User: How does an antibody grip a surface that mixes acidic and basic side chains with exposed backbone and small nonpolar patches? My target is a tail assembly chaperone.

Target sequence: MATDKPTVHYSTAKLSKESKDVDPFRVALSNSKVITFPDLMALESEEAEELLDRIEQLRSTWNVLDDWLSKEDAALLRAEKLTRAQLLRLMKTASKYYQDEYADLGEAAASAR

Starting Fv: VH: QVQLQESGPGLVKPSETLSLTCTVSGFSVKKREWHWVRQAPGKGLEWLGVIMQTGDKWYNTPFTSRLTISVDTSKNQFSLKLSSVTAADTAVYYCARLHFTSLSHWGQGTLVTVSS VL: EIVLTQSPDFQSVTPKEKVTITCRASQSVSKTLHWYQQKPDQSPKLLIKHASELISGIPSRFSGSGSGTDFTLTINSLEAEDAATYYCQQSYDAYATFGQGTKLEIK

Predicted starting complex, target first:
Amino acid sequence: MATDKPTVHYSTAKLSKESKDVDPFRVALSNSKVITFPDLMALESEEAEELLDRIEQLRSTWNVLDDWLSKEDAALLRAEKLTRAQLLRLMKTASKYYQDEYADLGEAAASAR
Amino acid sequence: QVQLQESGPGLVKPSETLSLTCTVSGFSVKKREWHWVRQAPGKGLEWLGVIMQTGDKWYNTPFTSRLTISVDTSKNQFSLKLSSVTAADTAVYYCARLHFTSLSHWGQGTLVTVSS
Amino acid sequence: EIVLTQSPDFQSVTPKEKVTITCRASQSVSKTLHWYQQKPDQSPKLLIKHASELISGIPSRFSGSGSGTDFTLTINSLEAEDAATYYCQQSYDAYATFGQGTKLEIK
Repeated sequence: MATDKPTVHYSTAKLSKESKDVDPFRVALSNSKVITFPDLMALESEEAEELLDRIEQLRSTWNVLDDWLSKEDAALLRAEKLTRAQLLRLMKTASKYYQDEYADLGEAAASAR
Repeated sequence: QVQLQESGPGLVKPSETLSLTCTVSGFSVKKREWHWVRQAPGKGLEWLGVIMQTGDKWYNTPFTSRLTISVDTSKNQFSLKLSSVTAADTAVYYCARLHFTSLSHWGQGTLVTVSS
Repeated sequence: EIVLTQSPDFQSVTPKEKVTITCRASQSVSKTLHWYQQKPDQSPKLLIKHASELISGIPSRFSGSGSGTDFTLTINSLEAEDAATYYCQQSYDAYATFGQGTKLEIK
């Protein structure tokens, strides 16, 4: 009877060892300077969810970008004077980059034929 | 495990176009940044250019009129073309991948000699 | 354009001695400066990334420091196999430029 309890099949320590770093998304600006969009999926889950929700809403650009980018990179991006449509497209592209890098976390086992 | 391998003619005549291909295995060429670097005999490393994941290309200033970098996603390759070559273009040519801002993965290099 | 200037260009060194190589950038590259070792007929090998992060498998006698415009590579007890050419390289902007190189030879 002593074997009815399930064994531990996984641990947060093993999860931490299996995690890999994802390259931050790099964007070259018109003056050859490069800015970095940090990896949102590497944040604590509650922090990431709050910022990702604001990105998905596509309402504010600079409130989100100031929280997402370093001060220096945000200033460099401001100097580009992109239109709202251009900024939203850039933010979507950066978000999709990380979604694609982490696609195996959400991949369904069964695909339609 | 990511591996890069340069290929192409080892001898090119002056005024012709130098054409090299870097074959990438173990990683998708659609991702990250792909660089070309060369080294003339007895000289230092000279960065030539990059194609970024966005498709943006940046070329070192002396090469802006002669250099073309392109990607063939179906073959998982990226390529270099350098037009109007002279003896000064004789060098070992390396392809490299940028990872966390550093060039951590390099091909073995291929010597290209420009001679009549 | 960011220019990296290394010093010295060449140094003949005795085993077990400390070696210091400097790299000066014409404008700030923050910590986005990397060090490479190249031996004859080989591809460059990454030693240190982000000014001071030693790459796995590189001997601990190698260290790096600096930020902004002034950077240093140090070898704290030179060994014979350390005879090579050393390059700094930045990728702070889209141009991944190199310093001119520093060649170390064994006396």

Reply: It has to pair charges and satisfy hydrogen bonds while fitting closely enough to displace water. Here the site includes the target's acidic D21 and D23, a stretch running from F25 through R26 to V34, and a helix bearing Y97, D100 and E101. Numbering is sequential along each chain. Every structure and outcome here is computed, with nothing measured in a lab.

User: Is the VL A94->Y variant predicted to bind more strongly?

Reply: No, it appears to bind more weakly. In CDR-L3, A94 rests against target S32, and their backbones share a hydrogen bond. Tyrosine yields no reliable model of the complex, perhaps because its ring crowds that close approach. The starting design remains the template, the best so far.

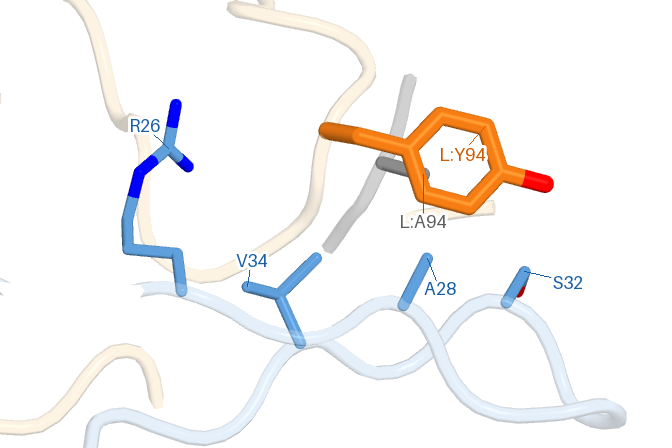
VL A94->Y, with the old side chain gray, the new one orange, and target R26, A28, S32 and V34 blue. Only one of the repeated predictions is pictured each time, with dashes for its possible hydrogen bonds; the text counts only contacts that most of the models share.

User: Say whether VH R32->K raises predicted binding.

Reply: It does. This CDR-H1 arginine forms salt bridges with target D23 and E101 and a hydrogen bond with target Y97. Lysine keeps the E101 bridge and still touches D23. Meanwhile VH K31 switches from target E101 to D100 and meets target Y97, and VH M52 reaches target V34. These rearrangements may outweigh the lost contacts. VH K32 enters the template.

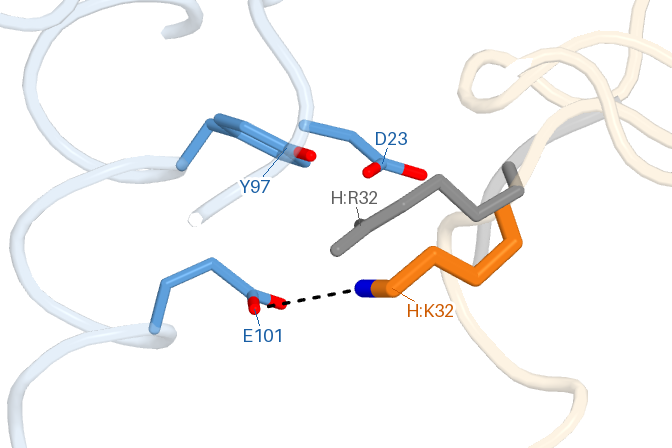
VH R32->K beside target D23, Y97 and E101.

User: What happens to affinity with VH M52->L?

Reply: Predicted affinity falls sharply. In the template, this CDR-H2 methionine lies across target R26, A28 and V34, whereas the leucine variant cannot be placed with confidence. Both residues are nonpolar, so the surface probably suits a flexible, unbranched chain.

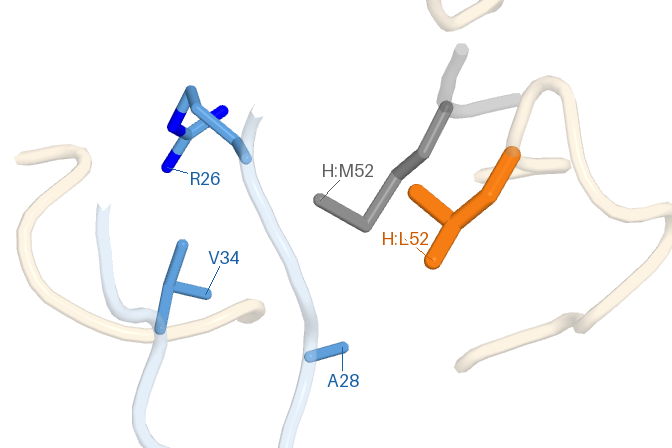
VH M52->L beside target R26, A28 and V34.

User: After VH L98->V, does the antibody bind more or less avidly?

Reply: Less avidly, the prediction suggests. L98 in CDR-H3 presses against target R26. Valine is shorter and may not reach, though its binding geometry is too uncertain to confirm that.

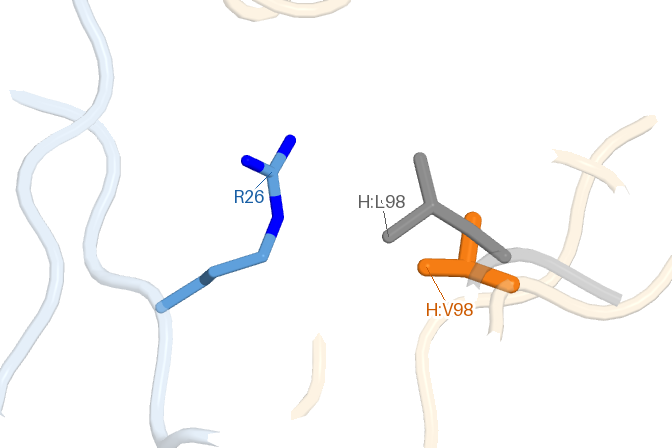
VH L98->V beside target R26.

User: Up, down or flat: how does VH Q53->H affect binding?

Reply: Far down, as modelled. Q53 in CDR-H2 hydrogen-bonds to the backbone of target P24 and leans on target Y97. Histidine gives no dependable arrangement. Its rigid ring may be unable to put a donor where glutamine's amide does.

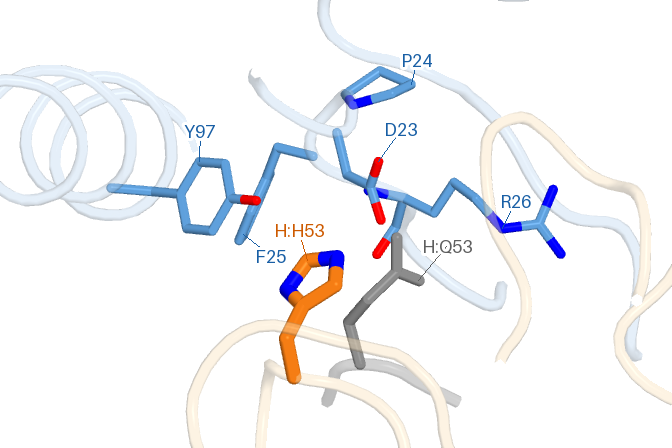
VH Q53->H beside target D23, P24, F25, R26 and Y97.

User: So if I introduce VH W58->H, does binding go down?

Reply: Yes, predicted binding drops. This CDR-H2 tryptophan covers target A28 and S32, while histidine touches only A28. VL D93 also loses its hold on target S32, although VL Y95 gains a hydrogen bond there. A smaller, more polar ring may cover this patch less well.

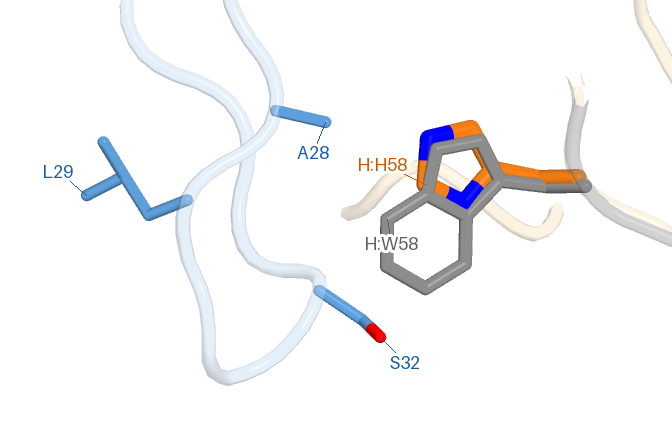
VH W58->H beside target A28, L29 and S32.

User: Is VL A94->L predicted to strengthen binding?

Reply: No, binding appears much weaker. Alanine makes its backbone hydrogen bond with target S32, but leucine leaves the complex poorly defined. As with tyrosine, extra bulk may keep the backbones apart.

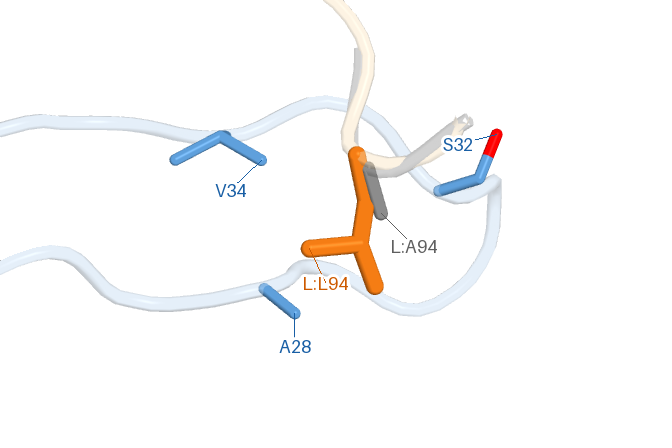
VL A94->L beside target A28, S32 and V34.

User: Say whether VL A94->G raises binding.

Reply: It doesn't; it greatly lowers predicted binding. Glycine could in principle keep the backbone bond to target S32, yet no trustworthy complex emerges. Crowding cannot explain this. Alanine's methyl may steady the loop while being small enough to fit.

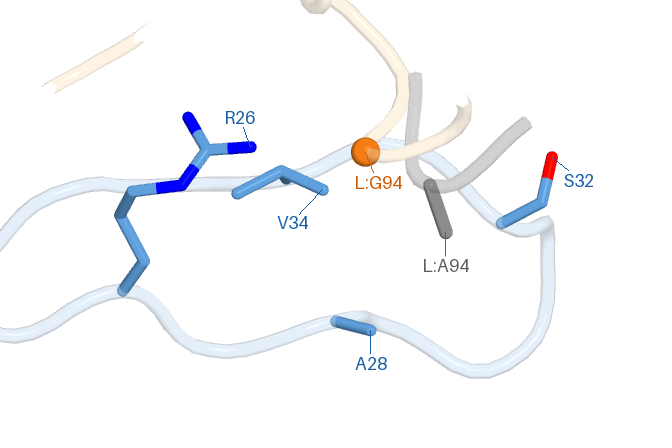
VL A94->G, overlaid on the template's pose, with target R26, A28, S32 and V34.

User: What happens to affinity when VH T101->S is introduced?

Reply: Computed affinity rises substantially. Both residues only graze target R26 from CDR-H3, so direct contact doesn't explain it. Elsewhere, VH Q53 gains a hydrogen bond to target Y97, and VH R97 gains a salt bridge with target D21. Removing a methyl may let the loop settle differently. VH S101 joins K32 in the template.

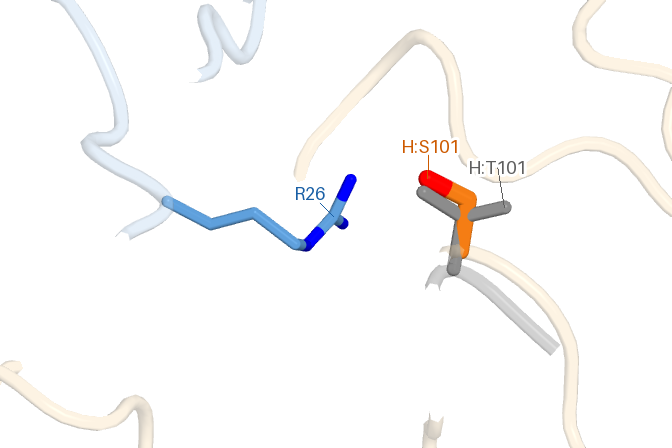
VH T101->S beside target R26.

User: After VH K31->Y, is binding more or less avid?

Reply: Far less avid, by prediction. This CDR-H1 lysine lies against target Y97 and pairs with target D100, whereas tyrosine finds no lasting contact. VH M52 and Q53 lose contacts too, and gains at VH K32 and H99 apparently don't compensate. A positive charge seems to suit this acidic helix.

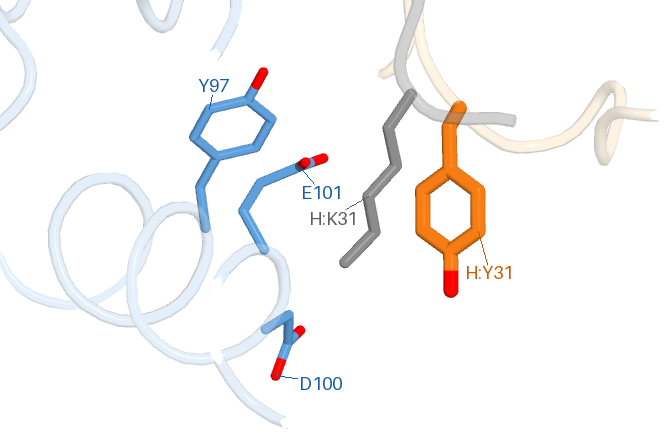
VH K31->Y beside target Y97, D100 and E101.

User: Up, down or flat for VH R97->Y?

Reply: Up, in the prediction. The CDR-H3 arginine forms salt bridges with target D21 and D23. Tyrosine instead sits against D23 and hydrogen-bonds to it. Salt bridges carry a cost in stripping water from charges, so a fitted ring with a hydroxyl may be the better trade. VH Y97 is carried forward.

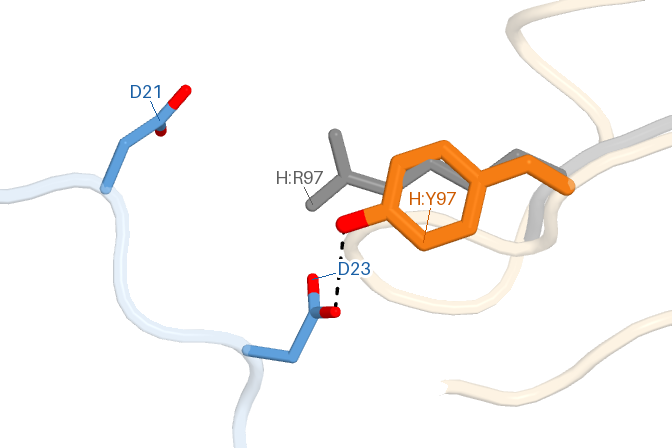
VH R97->Y beside target D21 and D23.

User: So if I introduce VH W58->F, does binding go down?

Reply: No, it is predicted to hold steady. Phenylalanine keeps the contact with target A28 and gives up the one with S32, suggesting that the latter is dispensable. The template keeps tryptophan.

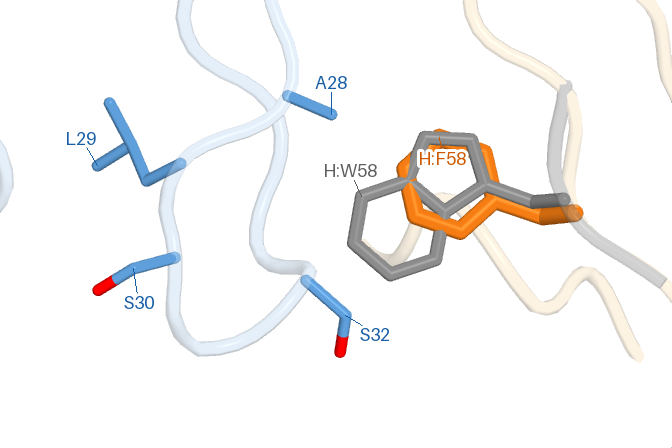
VH W58->F beside target A28, L29, S30 and S32.

User: Is the VH W58->Y variant predicted to bind more strongly?

Reply: No, it appears comparable. Tyrosine likewise covers target A28 without S32, and VH Q53 slips off target F25. The hydroxyl brings no evident benefit, so the template is unchanged.

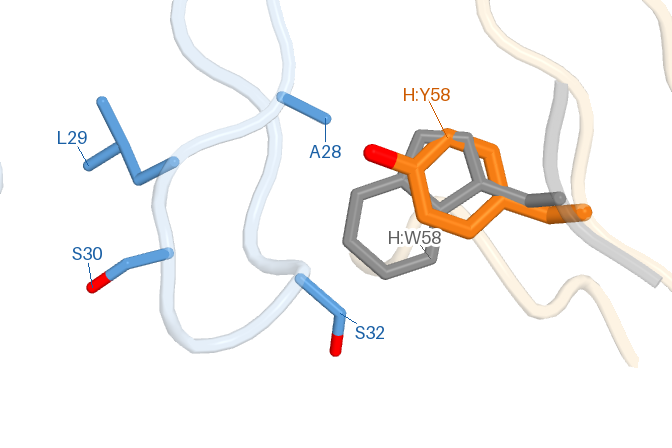
VH W58->Y beside target A28, L29, S30 and S32.

User: Say whether VH L98->W raises binding.

Reply: It doesn't; it lowers modelled binding. Tryptophan touches target R26 as leucine does, but VH M52 loses target A28 and V34, and VH Y97 no longer rests against target D23. The larger ring may disturb the surrounding fit.

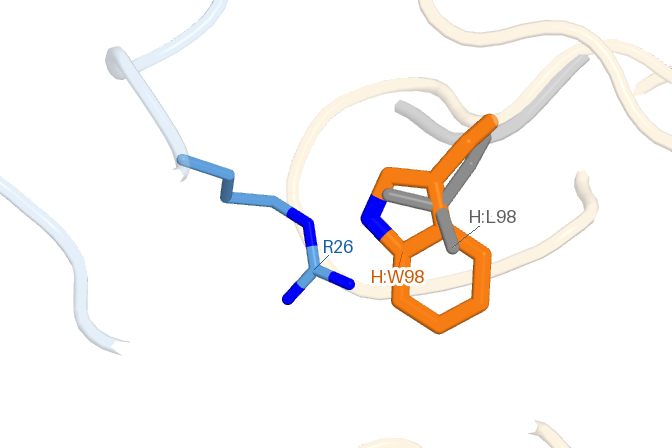
VH L98->W beside target R26.

User: What happens to affinity with VH W58->H on the current template?

Reply: Predicted affinity falls, as in the earlier trial. Histidine loses target S32 and only brushes A28. Hydrogen bonds from VL D93 to target S32 and from VL Q27 to target K33 disappear, although VL Y95 again gains one to S32. Since phenylalanine and tyrosine are tolerated, a larger, less polar ring than histidine's seems to matter.

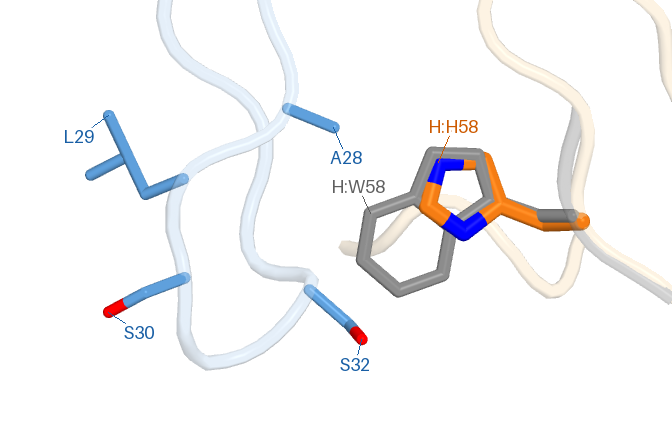
VH W58->H beside target A28, L29, S30 and S32.

User: After VL Y95->H, does the antibody bind more or less avidly?

Reply: Apparently neither; predicted binding looks unchanged. This CDR-L3 tyrosine touches target S32, while histidine has no consistent partner, and VH M52 loses target A28. The tyrosine's contact seems to contribute little. The template stays as it is.

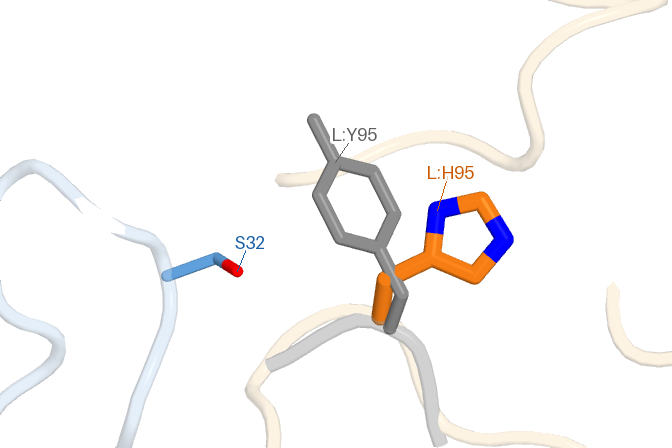
VL Y95->H beside target S32.

User: Which design comes out best overall?

Reply: The one carrying the VH substitutions R32->K, T101->S and R97->Y. It is predicted to bind far better than the start, with a confidently modelled interface.

Its sequence: VH: QVQLQESGPGLVKPSETLSLTCTVSGFSVKKKEWHWVRQAPGKGLEWLGVIMQTGDKWYNTPFTSRLTISVDTSKNQFSLKLSSVTAADTAVYYCAYLHFSSLSHWGQGTLVTVSS VL: EIVLTQSPDFQSVTPKEKVTITCRASQSVSKTLHWYQQKPDQSPKLLIKHASELISGIPSRFSGSGSGTDFTLTINSLEAEDAATYYCQQSYDAYATFGQGTKLEIK

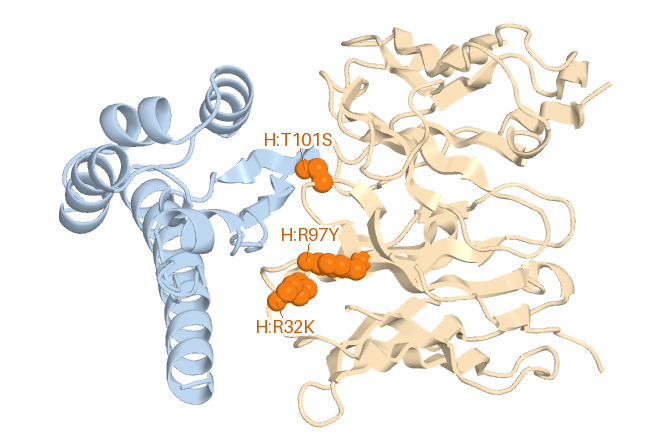
The whole final complex, with the target pale blue, the binder pale orange, and VH K32, Y97 and S101 as orange spheres.

User: What does this target want from a binder?

Reply: Along the target's R26 to V34 stretch, the predictions favor a close fit. VH E33 pairs with target R26, while medium-sized VH L98 and flexible VH M52 lie against it. Tryptophan, phenylalanine or tyrosine at VH 58 covers target A28. VL Y92 and A94 bond backbone to backbone with target V34 and S32, respectively, and VL D93 pairs with target K33.

At the target's helix, they favor lysine at VH 31 for target D100 and glutamine at VH 53, which links target Y97 with the backbone of target P24 and R26. At the acidic loop, VH Y97 and H99 hydrogen-bond to target D23, while VH F100 covers target V22 and P24. Lysine at VH 32 and serine at VH 101 are also preferred, probably through effects on their neighbours.

The predictions disfavor glycine or bulky residues at VL 94, valine or tryptophan at VH 98, leucine at VH 52, histidine at VH 53 or 58, and tyrosine at VH 31. Even among chemically similar side chains, size and shape appear to decide the fit.